# Reshaping a nanobody against a chemoreceptor zinc-binding domain

The starting design was a nanobody of 122 residues that could not be placed with confidence anywhere on its target, a chemoreceptor zinc-binding domain-containing protein from Pseudomonadota. All structures and binding effects described here came from computational prediction, not from experiment.

Target sequence: MNKADLLRVTRKAKSSHIRWRAYAQALVAGLDVPVDNAPVSHLSCGFGKWYYGEGARHLGHLDVYRNIETPHEILHDIYGCIHALIDDGKTEAATPMLEQLIGVSRTLLDAIQLLDREVMAMPDRHFPDHAAIHAGHMAEIPAGSSGFRALQAKAR

Starting nanobody: EVQLQASGGGFVQPGGSLRLSCAASGSTFNILLIGWFRQAPGKEREFVSAISTTTSGKSYYADSVKGRFTISRDNSKNTVYLQMNSLRAEDTATYYCAPGGYPFDGTKYDYWGQGTQVTVSS

This is the structural model for those sequences.
């Protein structure tokens, strides 16, 4: 994965997590949000799969990268709480949580932006040396899919 | 309206342990998260740990305290605890508890209270 590919992932992560504000607003307004479009677990969303896999291997040593984890988990947890309250017909209890979700969303987007700036500032030689990481080096990350280089070739 | 009061600070040697309490008065009904923050003199307030007030009780930690600090809560006492083990000099700070849900740097929280002092020194 080269520098341009990493920046595309961070930019896509920002746009996808802005949509979670809209999903939560739709739920509170009484509109349907299909469960498949908005997975509750932060491990199950497209960014989450990348974050605990390929992203961790390339960027897991960076403080700005690790700082994304907590606000990302919290965003999904707040959304799950809103969803459950709306399913139970408790819209009045869900409304204040929307403000909390918007606040965490702002924090998450700022954290992703700091990662984007850090990656933009890194010399291109880091990413050819990240290609050596592609070639079989494992960072201090659980090995999971270490034998499946094809996973890193799939966009999604 | 809720008020959160931190207590349990003190003096401790490096490597020692201390347990902080965050007692809630008033309704926590609208607070999804309760968090611990700390501020050393001349430094900005920083996030330490948080716990969900939902039935899951999910816990969150800053990287600097993972493996050393444990957050927990006792719903019957409406209290959140921070167990701090393997304390280091850099953990010296005033510790505050506050509702989580706005920026984890604590800049937009409306009420911080007095906090409780933790001093780690030999």

Residues were numbered sequentially along each chain, not by an antibody scheme. Each round was built on, and compared with, the best design so far.

## CDR1 and the neighbouring loops

The first round introduced Phe29Met and Ile31Tyr in CDR1, and predicted binding was greatly improved. The nanobody now had a defined pose, with both new residues grazing the target's Met97 and Tyr31 also reaching its Gln100. Such light contacts hardly explained the gain, and neither swap could be credited alone. Both were carried forward.

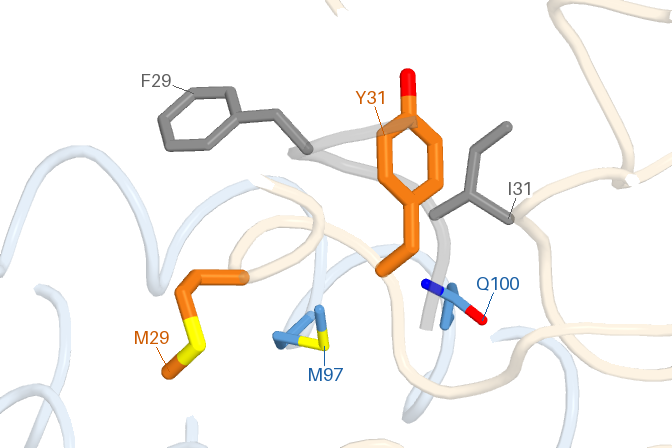
Phe29Met and Ile31Tyr beside the target's Met97 and Gln100, with old side chains gray, new ones orange and target residues blue. The close-ups each come from a single predicted structure, whose polar contacts are dashed; a bond that most other predictions lack is treated as absent in the text.

Ser56Arg in CDR2, paired with Gly100Gln in CDR3, ranked far lower. The binder's Ser56 had hydrogen-bonded to the target's Asp77, and its Gly100 had lain just against the target's Gln100. No reliable pose remained, perhaps because one of these small sites could not accommodate a long side chain.

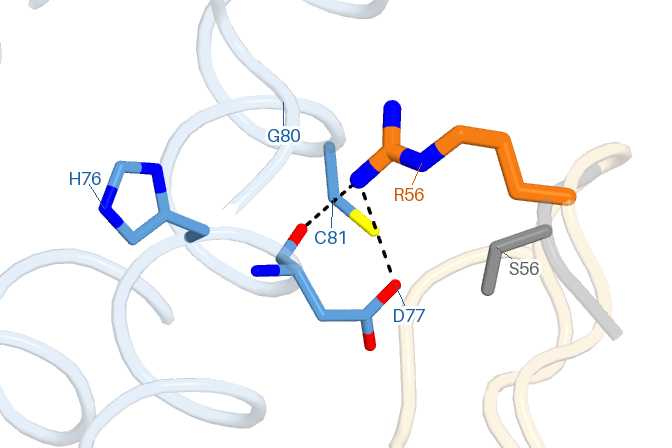
Ser56Arg near the target's His76, Asp77, Gly80 and Cys81.

Tyr31Val with the CDR3 swap Gly101Leu was predicted to weaken binding sharply. Both original residues had brushed the target's Gln100, and Tyr31 also its Met97. The variant could not be placed, possibly through loss of the ring's reach or the glycine's flexibility.

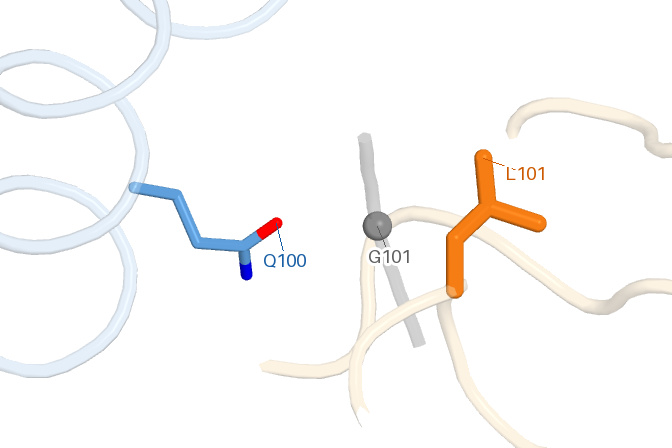
Gly101Leu laid onto the earlier pose, beside the target's Gln100.

With Tyr31Phe and Tyr102Arg, predicted affinity was much lower, and the pose became uncertain. Position 31 lost only a hydroxyl, whereas the CDR3 swap put a flexible, charged chain in place of a ring that had rested on the target's Thr70, Pro71, Ile74 and Val104. That largely nonpolar patch probably suited arginine poorly, although the two effects were not separated.

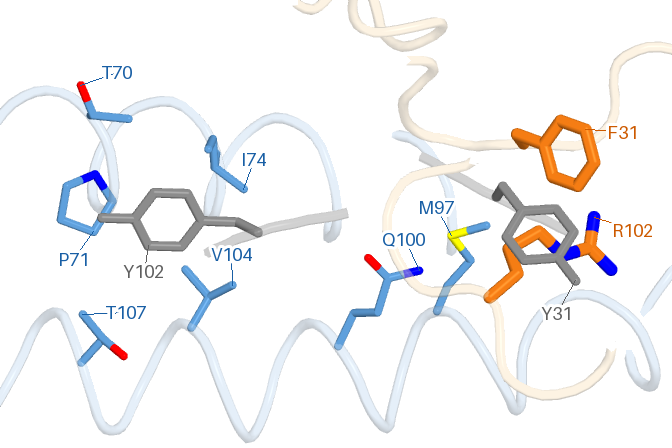
Tyr31Phe and Tyr102Arg on the earlier pose, with the target's Thr70, Pro71, Ile74, Met97, Gln100 and Val104.

Gly101Ala together with Tyr102Asn ranked lower. The nanobody bound in a different modelled orientation, with Ala101 skimming the target's Ile74 rather than Gln100. Asn102 hydrogen-bonded to the target's Thr107 and Gly103 backbone, but these polar contacts apparently did not make up for the tyrosine's packing.

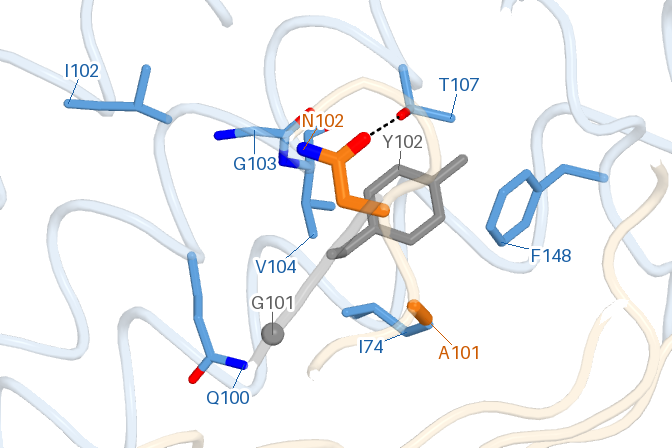
Gly101Ala and Tyr102Asn near the target's Ile74, Gly103 and Thr107.

## The CDR1 backbone and the CDR2 flank

Leu32Gly, made alone in CDR1, greatly reduced predicted binding. The leucine had packed against the target's Ile78, and removing this hydrophobic contact left the nanobody without a settled position.

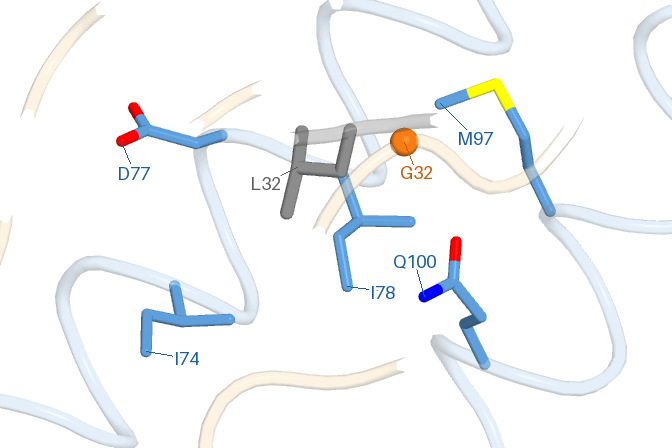
Leu32Gly near the target's Ile74, Ile78 and Gln100.

The next round combined Leu32Gly with Lys58Arg in CDR2, and this variant was expected to be a stronger binder. Lys58 had only grazed the target's Glu73. Arg58 packed against it, hydrogen-bonded to the target's His42 and formed a salt bridge with its Asp77, as suits a broad, positively charged group with several hydrogen-bond donors.

The pose shifted, and the backbone of Gly32 hydrogen-bonded to the target's Gln100. The binder's Asn30 settled on the target's Ala93 and its Tyr31 on Pro96 and Gln100, while its Thr54 lost a hydrogen bond to Asp77. Since the glycine alone had ranked far lower, the arginine evidently made the difference in this background. Both swaps were retained.

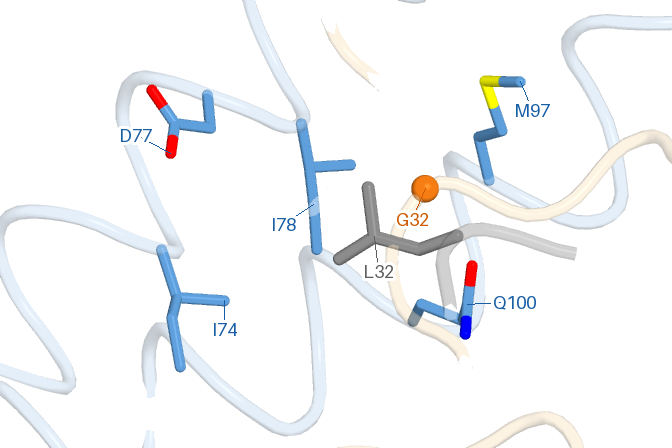
Leu32Gly in the variant also carrying Lys58Arg, with the target's Ile74, Ile78 and Gln100.

## CDR3 and its partners in the other loops

Thr53Tyr in CDR2 and Phe104Glu in CDR3 ranked far below the best design so far. Thr53 had made slight contact with the target's Cys81, and Phe104 had covered its Thr70 and Ile74. No dependable pose survived. A carboxylate on that nonpolar surface was a plausible cause, though the bulkier residue at 53 may have contributed.

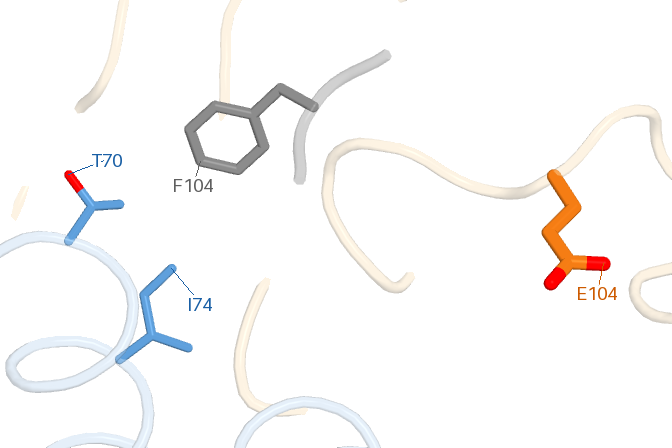
Phe104Glu laid onto the earlier pose, against the target's Thr70 and Ile74.

Predicted affinity was also far lower after Ser59Asp in CDR2 and Pro103Ser in CDR3, which left the placement unresolved. The serine had only brushed the target's Lys154 and Ala155, and the proline its Thr107, so contacts explained little. The proline may have held CDR3 in shape between its aromatic neighbours.

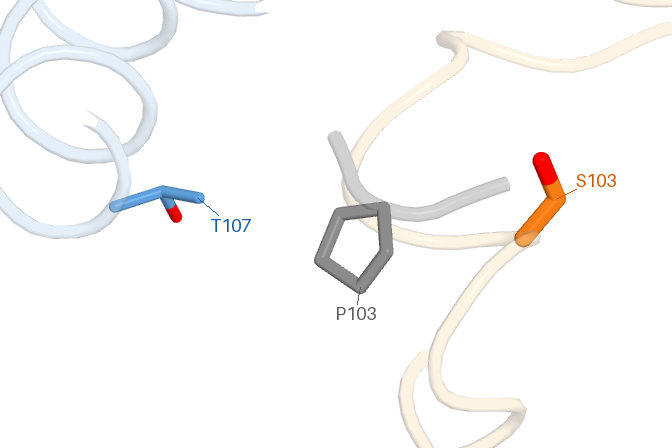
Pro103Ser on the earlier pose, beside the target's Thr107.

Gly32Glu with Tyr102Lys was predicted to weaken binding severely, and no credible pose was found. The glutamate added bulk and charge where the binder's backbone had met the target's Gln100. The lysine replaced a tyrosine that had packed on the target's Thr70, Pro71, Ile74 and Thr107, with a backbone hydrogen bond to the last. Either could have been responsible.

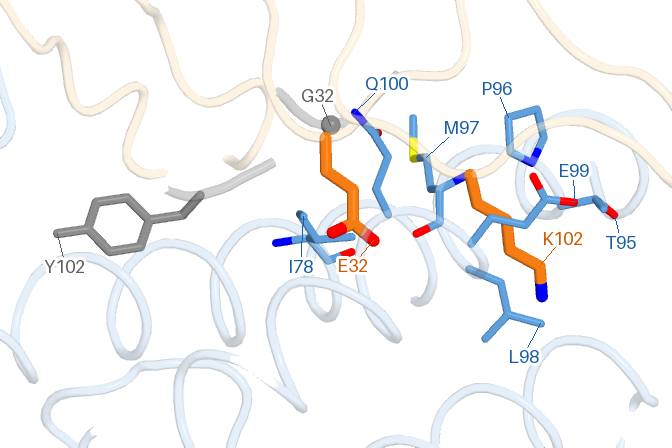
Gly32Glu and Tyr102Lys laid onto the earlier pose, with target residues including Ile78, Met97 and Gln100.

## CDR2 and the acidic patch

Arg58Lys and Gly100Ala left predicted binding essentially unchanged. Lys58 formed a salt bridge with the target's Glu73 in place of the arginine's links to His42 and Asp77, and the binder's framework residue Tyr60 lost its hydrogen bond to Glu73. Ala100 preserved the backbone bond to the target's Gln100. Arginine was therefore not indispensable in this combination, but neither swap was adopted.

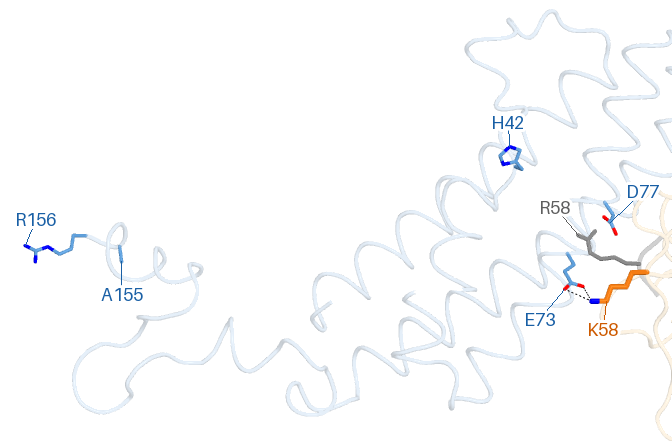
Arg58Lys near the target's His42, Glu73 and Asp77.

Ser52Phe and Ser56Asp, both in CDR2, ranked lower. Phe52 spread over the target's Asp77, Ile78, Cys81 and Met97 but gave up the serine's hydrogen bond to Asp77. Asp56, perhaps repelled by that same acid, kept no stable contact. The pose shifted, giving the binder's Tyr60 a hydrogen bond to Asp77 and its Pro103 a backbone bond to Thr107, but breaking contacts made by its Asn30, Gly32 and Thr54. The added packing seemingly did not repay those losses.

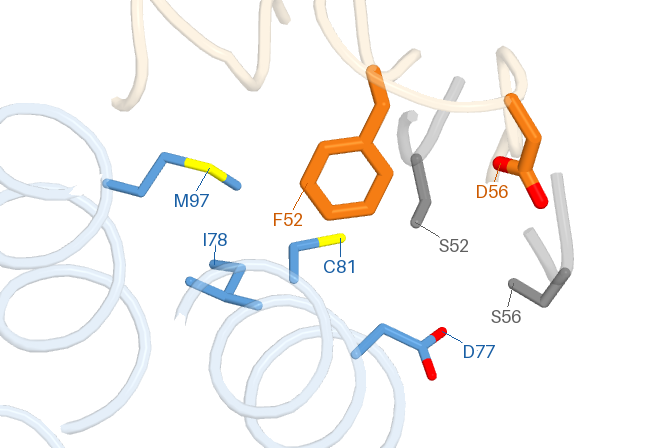
Ser52Phe and Ser56Asp with the target's Asp77, Ile78, Cys81 and Met97.

## Polar groups across the three loops

Asn30Ile alone reduced predicted binding. This CDR1 residue moved from the target's Ala93 to its Pro96. Exchanging one packing contact for another did not clearly explain the decline, though a branched hydrophobic residue may have suited the loop less well.

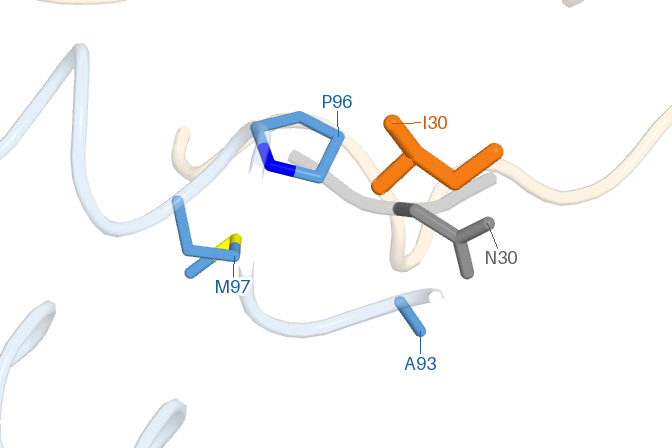
Asn30Ile near the target's Ala93, Pro96 and Met97.

The variant carrying Ser52Thr and Tyr102Glu was expected to be a weaker binder. Thr52 kept the hydrogen bond to the target's Asp77 and added packing on Ile74. In a shifted pose, Glu102 left the tyrosine's patch for the target's Gly103 and Arg106, forming a salt bridge with the latter. Lost aromatic packing was the likelier cause, although neither swap was tested alone.

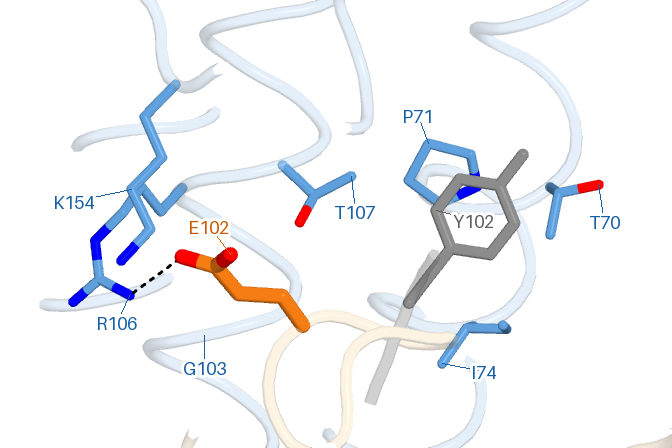
Tyr102Glu with the target's Thr70, Pro71, Ile74, Gly103 and Arg106.

Arg58Lys, now paired with Pro103Leu, ranked far lower and yielded no trustworthy pose. The arginine's contacts with the target's His42, Glu73 and Asp77 disappeared, as did the proline's light touch on Thr107. Lysine had been tolerated alongside Ala100, which cast suspicion on the proline swap, but the Gly32 and Lys58 combination had also ranked far lower without that alanine.

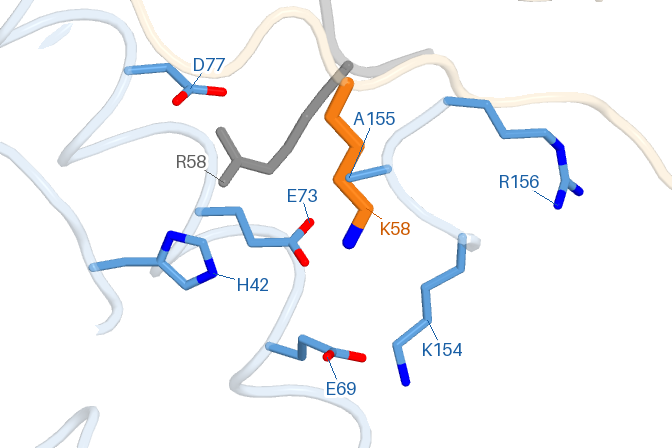
Arg58Lys laid onto the earlier pose, with the target's His42, Glu73 and Asp77.

Tyr31Phe on its own lowered predicted affinity. The tyrosine had packed on the target's Pro96 and Gln100, whereas the phenylalanine only skimmed Met97. The hydroxyl thus appeared to help seat the ring, although no hydrogen bond was identified for it.

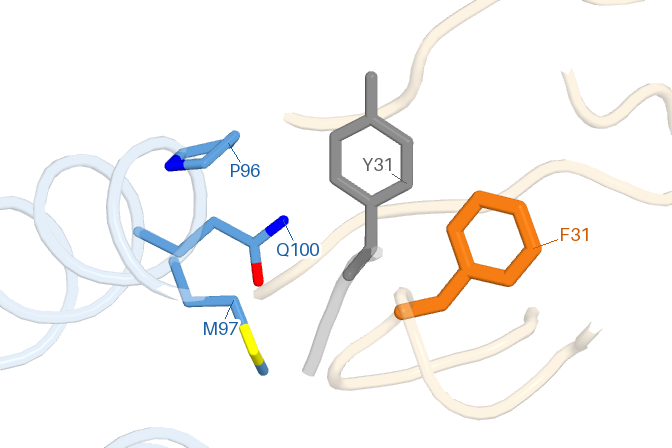
Tyr31Phe beside the target's Pro96, Met97 and Gln100.

Thr54Asn in CDR2 was predicted to strengthen binding greatly. Thr54 had packed on the target's Asp77 and Cys81. Asn54 gave up Cys81 but stayed against Asp77 and hydrogen-bonded to it. Its amide probably reached the carboxylate better than the shorter threonine could in this pose. The swap was kept.

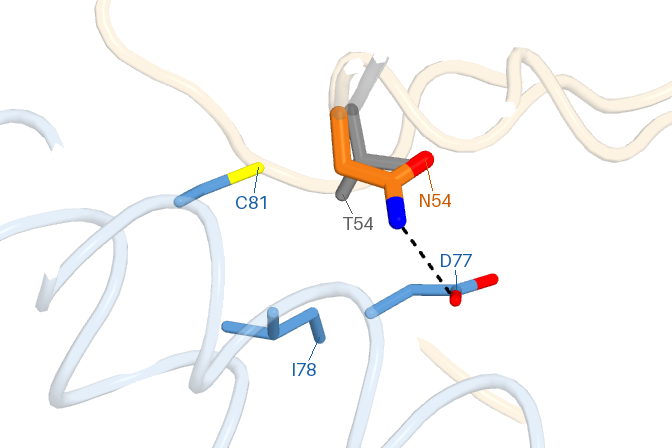
Thr54Asn with the target's Asp77, Ile78 and Cys81.

## The interface as a whole

This last variant was the best overall, ranking far higher than the start and having a confidently predicted interface. It carried Phe29Met, Ile31Tyr, Leu32Gly, Thr54Asn and Lys58Arg.

Final nanobody: EVQLQASGGGFVQPGGSLRLSCAASGSTMNYGLIGWFRQAPGKEREFVSAISTNTSGRSYYADSVKGRFTISRDNSKNTVYLQMNSLRAEDTATYYCAPGGYPFDGTKYDYWGQGTQVTVSS

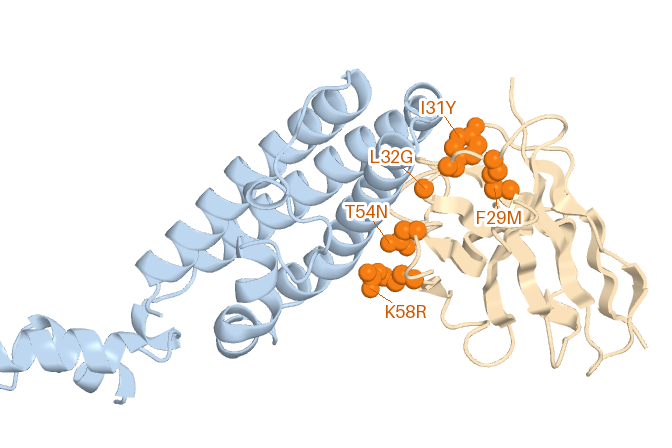
The final complex, with the target pale blue, the binder pale orange and the side chains changed from the start as orange spheres.

The predictions favored a binder that met three features of a mostly helical surface. At the target's acidic Glu73 and Asp77, they favored hydrogen-bond donors and positive charge, supplied by the binder's Ser52, Asn54, Arg58 and Tyr60. On the target's Thr70, Pro71 and Ile74, they favored the aromatic rings of Tyr102 and Phe104, with Leu33 and Tyr60 adding packing. Around the target's Ala93, Pro96 and Gln100, they favored Asn30 and Tyr31, with the backbones of Gly32, Leu33 and Gly100 hydrogen-bonding to that glutamine. Glycine at 32 brought a gain only together with Arg58.

The predictions disfavored isoleucine at binder position 30 and phenylalanine at 31. On the weaker evidence of paired swaps, they also argued against charged or small polar replacements for the CDR3 rings, loss of Pro103, and large or acidic side chains at the small CDR2 and glycine positions.